The target is a thioredoxin-like fold domain-containing protein from Geomicrobium.

Target sequence: MIAELSEQQFNEYERGYVLVVSPFCYTCQIAERFVYEASKVCGIEGSVYKINLQLTKHVAEKEQIMSVPTLLYKDGEHRERLVTMKSVLNVVHWMSAREEEH

Starting nanobody, numbered sequentially along the chain: QVQLVESGGGSVQAGGSLRLSCAASGVTSEIYAMGWFRQAPGKQREFVAAIKWNSGRTYYADSVKGRFTITRDNAKNTMYLQMDSLKPEDTAVYYCNADASVTDRETEDYWGQGTQVTVSS

Co-folded model of the target and the binder:
Amino acid sequence: MIAELSEQQFNEYERGYVLVVSPFCYTCQIAERFVYEASKVCGIEGSVYKINLQLTKHVAEKEQIMSVPTLLYKDGEHRERLVTMKSVLNVVHWMSAREEEH
Amino acid sequence: QVQLVESGGGSVQAGGSLRLSCAASGVTSEIYAMGWFRQAPGKQREFVAAIKWNSGRTYYADSVKGRFTITRDNAKNTMYLQMDSLKPEDTAVYYCNADASVTDRETEDYWGQGTQVTVSS
Repeated sequence: MIAELSEQQFNEYERGYVLVVSPFCYTCQIAERFVYEASKVCGIEGSVYKINLQLTKHVAEKEQIMSVPTLLYKDGEHRERLVTMKSVLNVVHWMSAREEEH
Repeated sequence: QVQLVESGGGSVQAGGSLRLSCAASGVTSEIYAMGWFRQAPGKQREFVAAIKWNSGRTYYADSVKGRFTITRDNAKNTMYLQMDSLKPEDTAVYYCNADASVTDRETEDYWGQGTQVTVSS
């Protein structure tokens, strides 16, 4: 559903959303569904990716990722994050607020 | 504590119309967005439509675009879904959902109990 980035691709990704997940995290599957559906609602599917925390340890360290799932918004060096994804509507609200600010 | 109450469900023949309402009570702070979801027997709950409370910006699932219209009445804390050109595949329990503030920047999602919509061919 959501395309996965390598560590290098994450570092080159300038602006958009990255869902941080782990392979053994069932709540990450739920969060991925919410994020995917919200991206469709907001019309921004091409701006949403995921990374596997176990394959991107330097990213986790640098970005100070403390839990999964985490939805990260990046814009150059700017960072915002959502660590509790309760529903599709909750994610729509969060994403649309970032989109409206730009 | 926010409570959501849906109404307006019922049975209608294909091609017909229904209007759903969702009234929010117990709102002591700000509603950010409200929306409709639906669940048909044996299927997962799916997004139908949403409205940003302040701006009024609307969002629709592709399957309902052009047939359904979401609106709100800020004074009544009430959201509506006008459903036209109904199809049998629209048959589902429709749930109201709200994303509203609880404290400063913290939010909570609230769900109604659902209202049945049945569209017969």

All structures and binding changes here are computed predictions, and none comes from a lab measurement.

## Mutant 1

The binder's Asn97, in CDR3, rests against the target's Leu89. With Asn97 to Phe in place, the binder is predicted to bind worse than the starting design. The mutant has no reliable modelled pose. Phe might seem a natural partner for leucine, but its ring probably needs more room than this site offers. Asn97 stays.

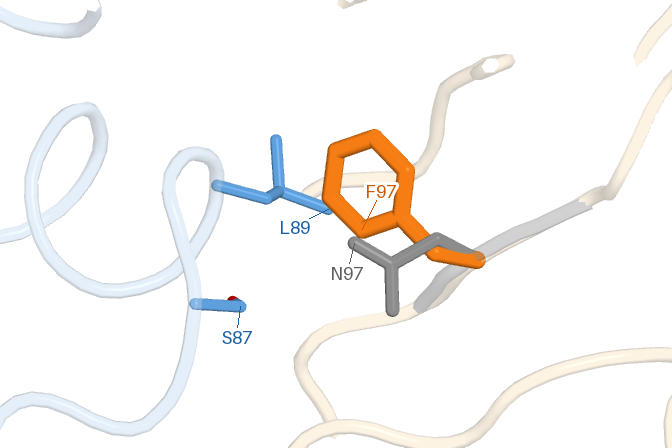
Asn97 to Phe, overlaid on the earlier pose by target Ser87 and Leu89, with the old side chain gray, the new one orange and target residues blue. In every panel, a dashed line is a polar contact in that particular model; the discussion ignores those that don't recur across predictions.

## Mutant 2

Tyr32 to Asn changes a CDR1 residue that lies against target His93, and Arg57 to Lys changes a CDR2 residue that grazes target Glu100. As long as both are included, the binder is predicted to outbind the starting design by a wide margin. Asn32 still meets His93, and Lys57 still only brushes Glu100. A smaller residue may sit more comfortably beside the histidine, but the contacts do not show which mutation matters. Both carry forward.

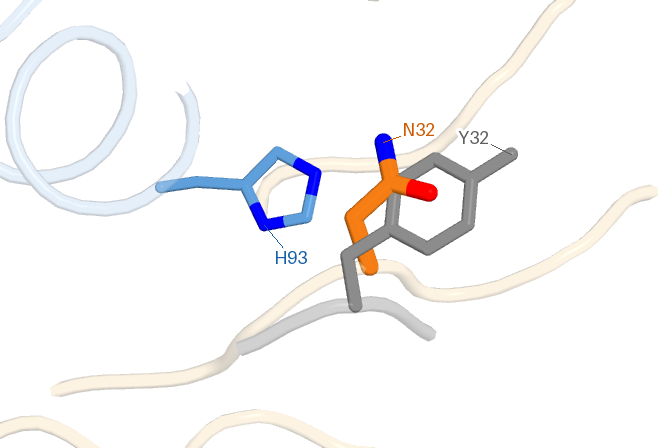
Tyr32 to Asn beside target His93.

## Mutant 3

Asn32 to Gln lengthens the side chain at target His93. Tyr59 to Asp replaces a CDR2 ring that covers target Val41, Cys42, Val92 and Ser96. This mutant's predicted affinity is far lower than that of the best design so far, and no dependable pose emerges. Putting a charge on a mostly nonpolar patch is a likely cause, though Gln32 could contribute. Neither is kept.

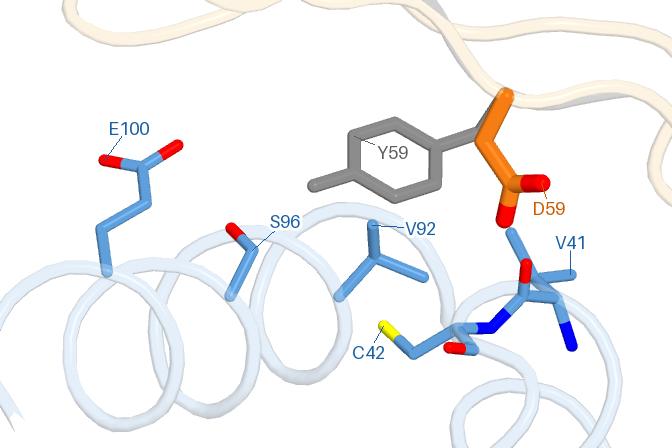
Tyr59 to Asp, overlaid on the earlier pose by target Val41, Cys42, Val92, Ser96 and Glu100.

## Mutant 4

Asn32 to Tyr restores the original ring at target His93, while Ala98 to Val enlarges a CDR3 residue at the fringe of target Leu89. With these in place, the binder is expected to bind worse than the best design so far. Both positions keep their contacts, and binder Thr107 gains a hydrogen bond to target Asn90. The result fits a preference for Asn at 32, but Val98 could also be responsible. Both are dropped.

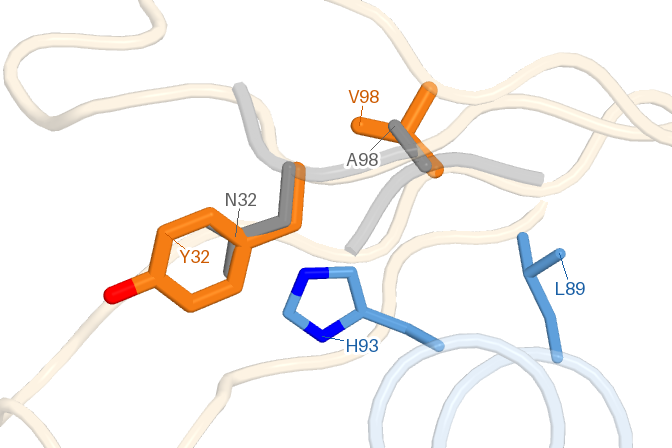
Asn32 to Tyr and Ala98 to Val, with target Leu89 and His93.

## Mutant 5

Glu106 to Asp shortens a CDR3 residue that has no stable contact with the target. The binder is predicted to track the best design so far closely. Asp106 forms a salt bridge with target Lys86, but an exposed ion pair competes with water and may add little. Glu106 stays.

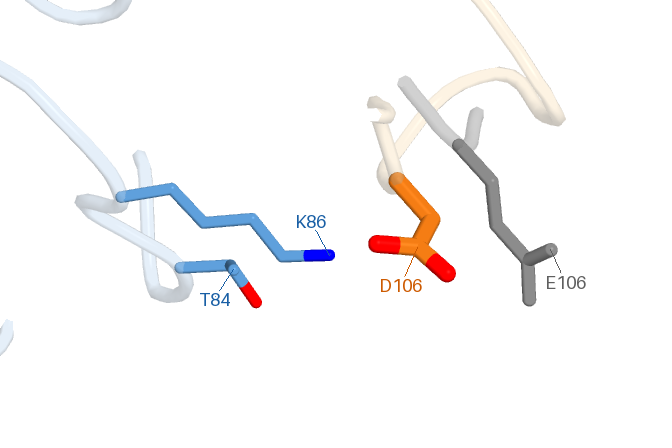
Glu106 to Asp near target Thr84 and Lys86.

## Mutant 6

Thr107 to Ser and Glu108 to Asp trim neighbors in CDR3. Thr107 has a backbone hydrogen bond to target Lys86, which Glu108 only skims. The mutant's computed affinity is about the same as that of the best design so far. Ser107 keeps the bond, since a backbone interaction needs no particular side chain, and Asp108 forms a salt bridge with Lys86. Again, pairing with this lysine brings no evident gain, and neither mutation is kept.

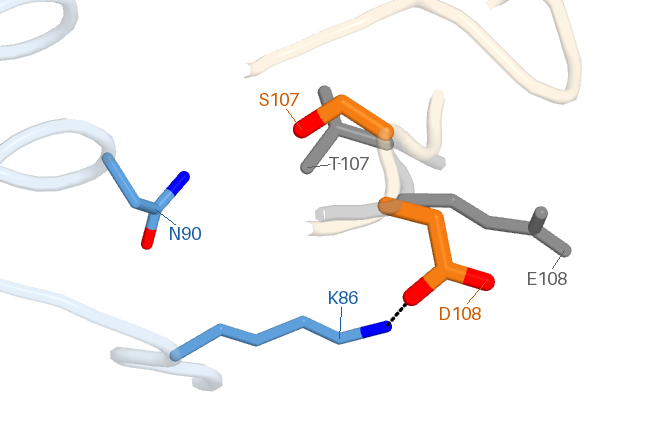
Thr107 to Ser and Glu108 to Asp, with target Lys86 and Asn90.

## Mutant 7

Glu30 to Ser in CDR1 and Asn54 to Lys in CDR2 change residues with no lasting target contact. With both in place, the binder is predicted to bind better than the best design so far. Neither new residue engages the target. Elsewhere, binder Asp99 gains a hydrogen bond to target Asn90, while Thr107 and Asp109 lose theirs to target Lys86 and Ser87. These contacts do not explain the gain, which may reflect loop shape or a more positive charge. Both mutations carry forward.

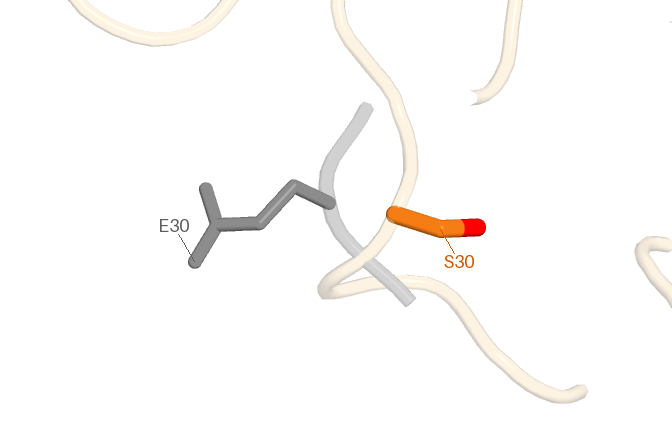
Glu30 to Ser, with no target residue near enough to draw.

## Mutant 8

Tyr59 to Met replaces the ring over target Val41, Cys42, Val92 and Ser96, and Asp109 to Thr changes a CDR3 residue lying against target Lys86. With this pair included, the binder is expected to fall far short of the best design so far. Met59 reaches only the valines, and Thr109 stays against Lys86. Binder Lys57 gains a salt bridge with target Glu100, but framework Phe47 loses target Val88. Thinner nonpolar coverage is a plausible cause, though the lost charge at 109 may also matter. Both are dropped.

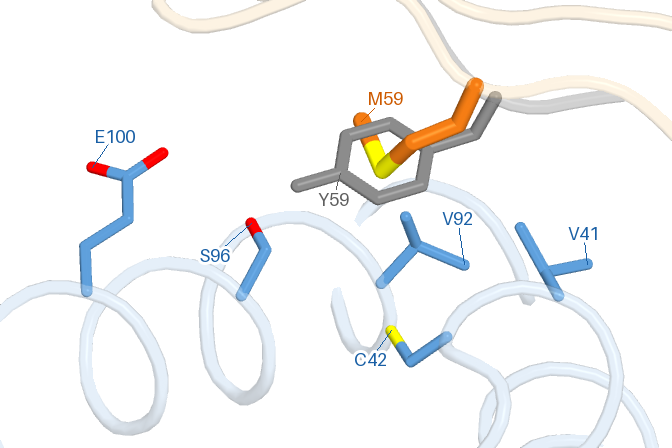
Tyr59 to Met, with target Val41, Cys42, Val92, Ser96 and Glu100.

## Mutant 9

Asn32 to Asp adds a charge beside target His93, and Asn97 to Phe puts a ring in place of the amide touching target Leu89. Predicted affinity is far lower than for the best design so far, and the complex cannot be modelled with confidence. Phe97 was already unfavorable alone, so crowding there is the first suspect and Asp32 cannot be judged separately. Neither is kept.

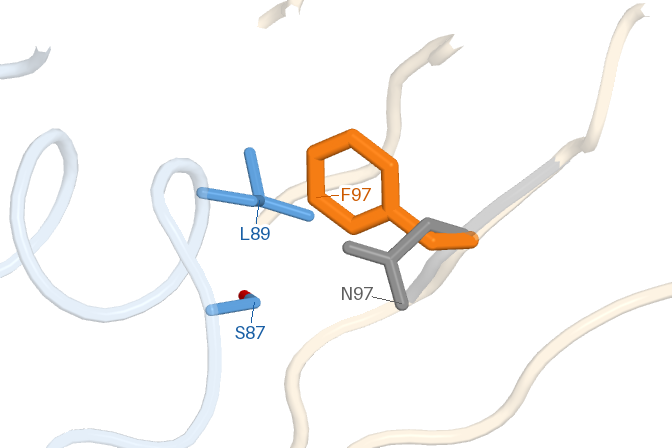
Asn97 to Phe, overlaid on the earlier pose by target Ser87 and Leu89.

## Mutant 10

Gly35 to Trp adds bulk at the end of CDR1, where the glycine just reaches target Leu89. Lys52 to Met removes a CDR2 amine that hydrogen bonds to target His93 and Ser96 and forms a salt bridge with Glu100. With these in place, the binder is predicted to bind far worse than the best design so far. No convincing pose is found. Trp may not fit in a glycine's space, but its effect cannot be separated from that of Met52. Both are dropped.

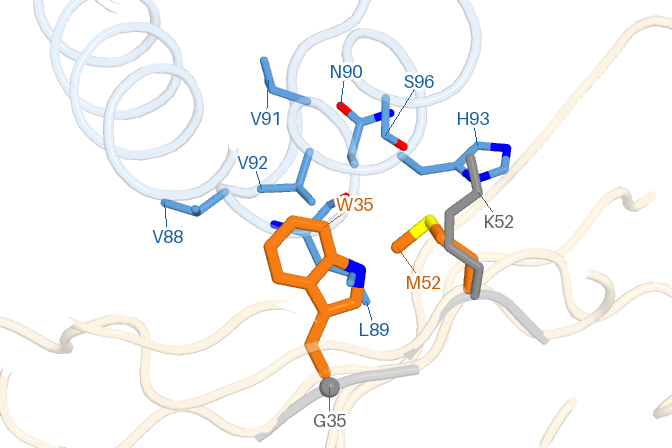
Lys52 to Met and Gly35 to Trp, overlaid on the earlier pose by target Val88 through His93 and Ser96.

## Mutant 11

Tyr59 to Gln puts an amide on the target's Val41, Cys42, Val92 and Ser96 patch, and Asp109 to Trp enlarges the residue against target Lys86. As long as both are included, the binder is expected to trail the best design so far by a large margin. Its pose is uncertain. Gln lacks tyrosine's broad nonpolar face, and Trp could crowd the Lys86 loop. Neither is kept.

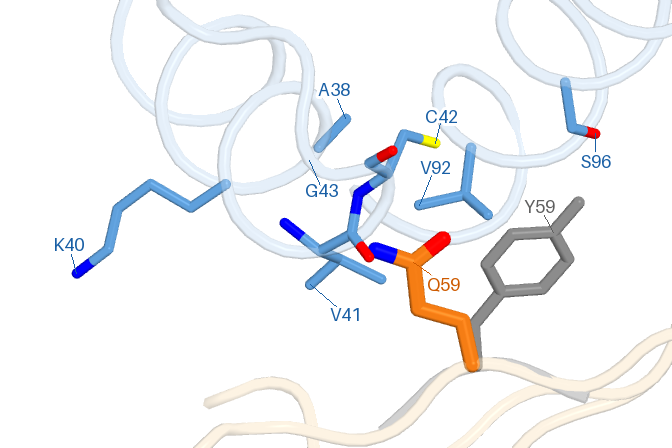
Tyr59 to Gln, overlaid on the earlier pose near target Val41, Cys42, Val92 and Ser96.

## Mutant 12

Tyr59 to Asp, now alone, removes the ring from target Val41, Cys42, Val92 and Ser96. The mutant's computed affinity is far lower than that of the best design so far, with no trustworthy pose. This mutation is therefore enough to disrupt the modelled complex, probably because a short carboxylate cannot cover the patch and is costly to bury. Tyr59 stays.

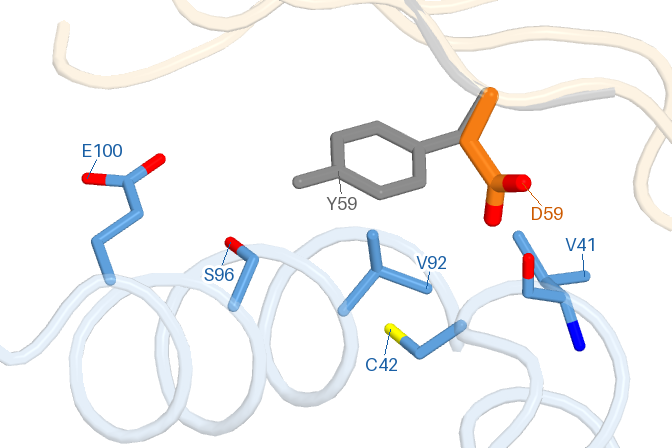
Tyr59 to Asp, overlaid on the earlier pose by target Val41, Cys42, Val92, Ser96 and Glu100.

## Mutant 13

Tyr59 to Thr offers the same target patch a small, uncharged residue. With it in place, the binder is predicted to bind far worse than the best design so far. Again the pose is unreliable. Charge therefore cannot be the whole explanation at 59. Together with the Asp, Met and Gln mutants, this suggests that the ring's size and flat shape matter. Tyr59 stays.

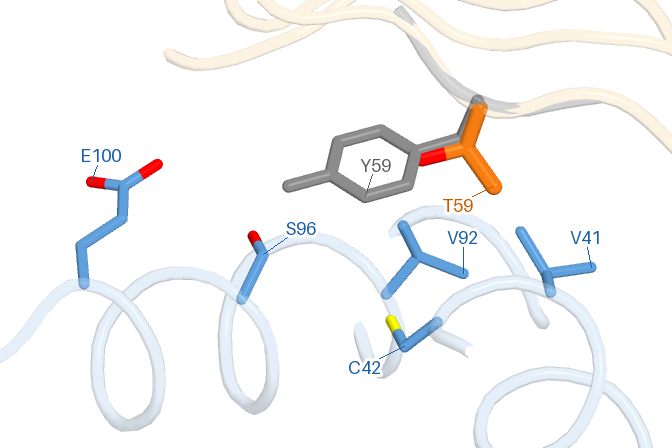
Tyr59 to Thr, overlaid on the earlier pose by target Val41, Cys42, Val92, Ser96 and Glu100.

## Mutant 14

Lys52 to Ile removes the binder's amine from its hydrogen bonds with target His93 and Ser96 and its salt bridge with Glu100. With this mutation included, the binder is predicted to outbind the best design so far. Ile52 nestles against His93 and Ser96. Binder Tyr59 gains a hydrogen bond to Ser96, and Asp109 now presses against target Ser87 and hydrogen bonds to it. Binder Ala33, Phe37 and Phe47 lose touch with target His93, Leu89 and Val88, respectively. The lysine's bonds may not have repaid the cost of shedding water, whereas Ile fills the site without that cost. Ile52 carries forward.

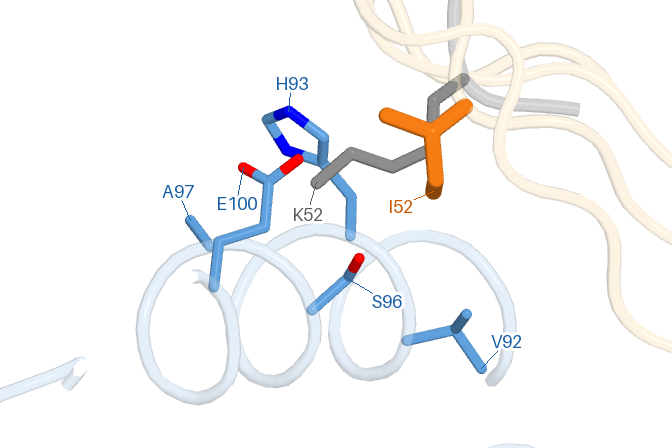
Lys52 to Ile, with target Val92, His93, Ser96, Ala97 and Glu100.

## Mutant 15

Asn32 to Ser shrinks the residue at target His93, and Asp109 to Glu lengthens the one hydrogen bonded to target Ser87. Predicted affinity is lower than for the best design so far. Ser32 still touches His93, and Glu109 keeps the bond while also reaching target Lys86. Binder Ala33, Phe37 and Phe47 even regain their lost contacts, so the contacts do not account for the decline. Both mutations are dropped.

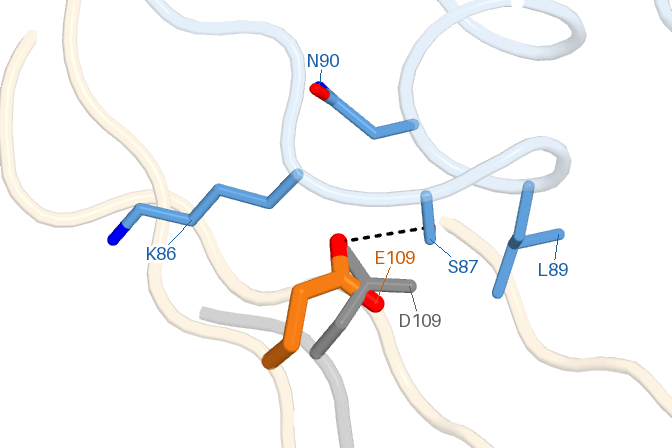
Asp109 to Glu, with target Lys86, Ser87, Leu89 and Asn90.

## Mutant 16

Lys57 to Val changes a residue that brushes target Ser96, and Asp99 to Met changes a CDR3 residue set against target Leu89 and Asn90. With both in place, the binder is expected to bind worse than the best design so far. Val57 only grazes target Glu100, while Met99 extends its contacts to target His93. Binder Ala33 also meets His93, but Asp109 sits less closely on target Ser87. The polar surroundings may suit the original charged residues better, though neither mutation is tested alone. Neither is kept.

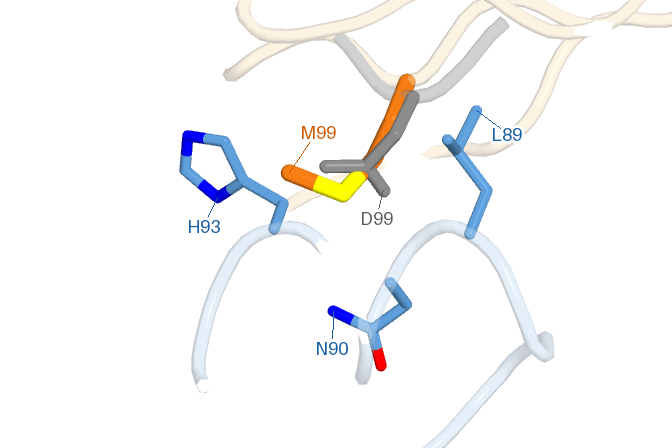
Asp99 to Met, with target Leu89, Asn90 and His93.

## Mutant 17

Asp99 to Glu lengthens the acid lying against target Leu89 and Asn90. The binder is predicted to stay about level with the best design so far. Glu99 leaves Leu89, hydrogen bonds to Asn90 and His93, and leans on the histidine. Binder Ala33, Phe37 and Phe47 recover contacts, but Tyr59 loses its bond to target Ser96 and Asp109 loosens against Ser87. The gains and losses seem to cancel, and Asp99 stays.

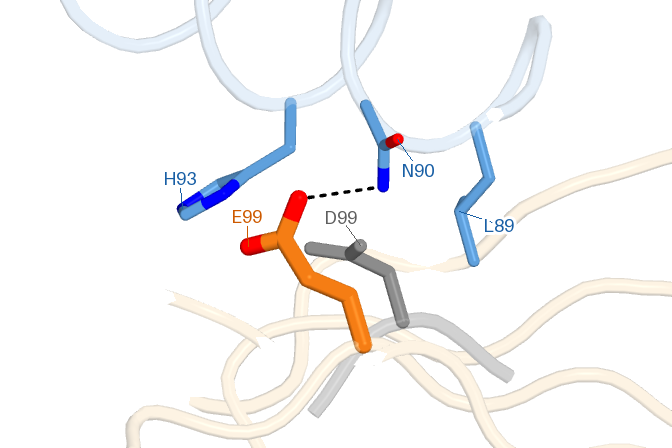
Asp99 to Glu, with target Leu89, Asn90 and His93.

## Mutant 18

Thr107 to Val changes a residue in faint contact with target Lys86 and Asn90, and Asp109 to Glu extends the acid bonded to target Ser87. Computed affinity is about the same as for the best design so far. Val107 makes a backbone hydrogen bond to Lys86, both new side chains lie against that lysine, and Glu109 keeps its hold on Ser87. Glu109 appears tolerable here, which points tentatively to Ser32 as the problem in mutant 15. Neither mutation is kept.

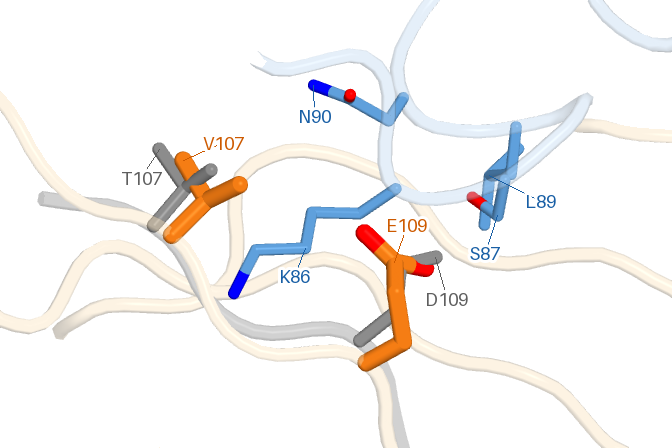
Asp109 to Glu and Thr107 to Val, with target Lys86, Ser87, Leu89 and Asn90.

## Mutant 19

Ile52 to Leu moves the branch point of the residue against target His93 and Ser96, and Asn97 to Phe enlarges the one at target Leu89. With these in place, the binder is predicted to bind far worse than the best design so far. As in every mutant with Phe97, no credible pose results, so this says little about Leu52. Both are dropped.

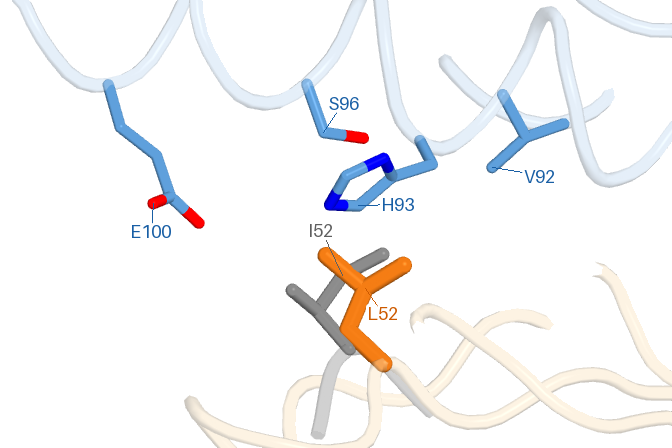
Ile52 to Leu, overlaid on the earlier pose by target Val92, His93, Ser96 and Glu100.

## The best design and what the target favors

The overall best is mutant 14, which carries Glu30 to Ser, Tyr32 to Asn, Lys52 to Ile, Asn54 to Lys and Arg57 to Lys. Its modelled interface is confident, and it is predicted to bind far better than the starting design.

Final sequence: QVQLVESGGGSVQAGGSLRLSCAASGVTSSINAMGWFRQAPGKQREFVAAIIWKSGKTYYADSVKGRFTITRDNAKNTMYLQMDSLKPEDTAVYYCNADASVTDRETEDYWGQGTQVTVSS

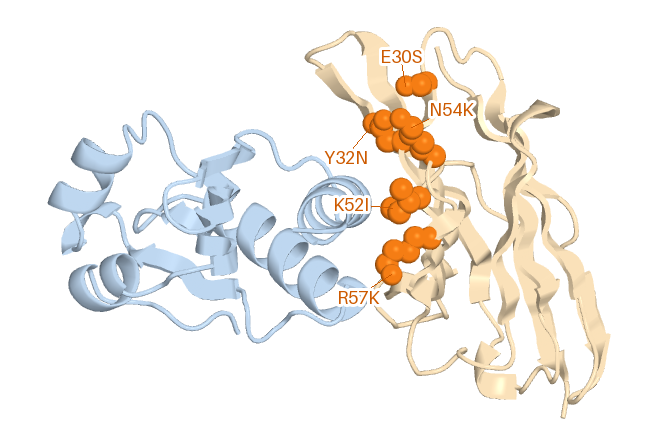
The final complex, with the target pale blue, the binder pale orange and side chains that differ from the start as orange spheres.

The predictions favor a broad aromatic side chain over target Val41, Cys42, Val92 and Ser96. Binder Tyr59 supplies it, and every replacement tried belongs to a much poorer mutant. Framework Phe47 and Phe37 extend the nonpolar contact to target Val41 and Val88. Against target His93 and Ser96, Ile is favored over Lys at binder position 52, despite the lost salt bridge. Asn32 is the best-supported choice beside His93, although it was never changed alone.

Target Leu89 is met by the binder's compact Ala33, Asn97 and Asp99, and position 99 accepts either acid. At the target's Lys86 and Ser87 loop, binder Glu108 and Asp109 provide polar contacts, but adding more there brings no predicted benefit. The predictions argue against losing the ring at 59, placing Phe at 97 and, less certainly, placing Trp at 35.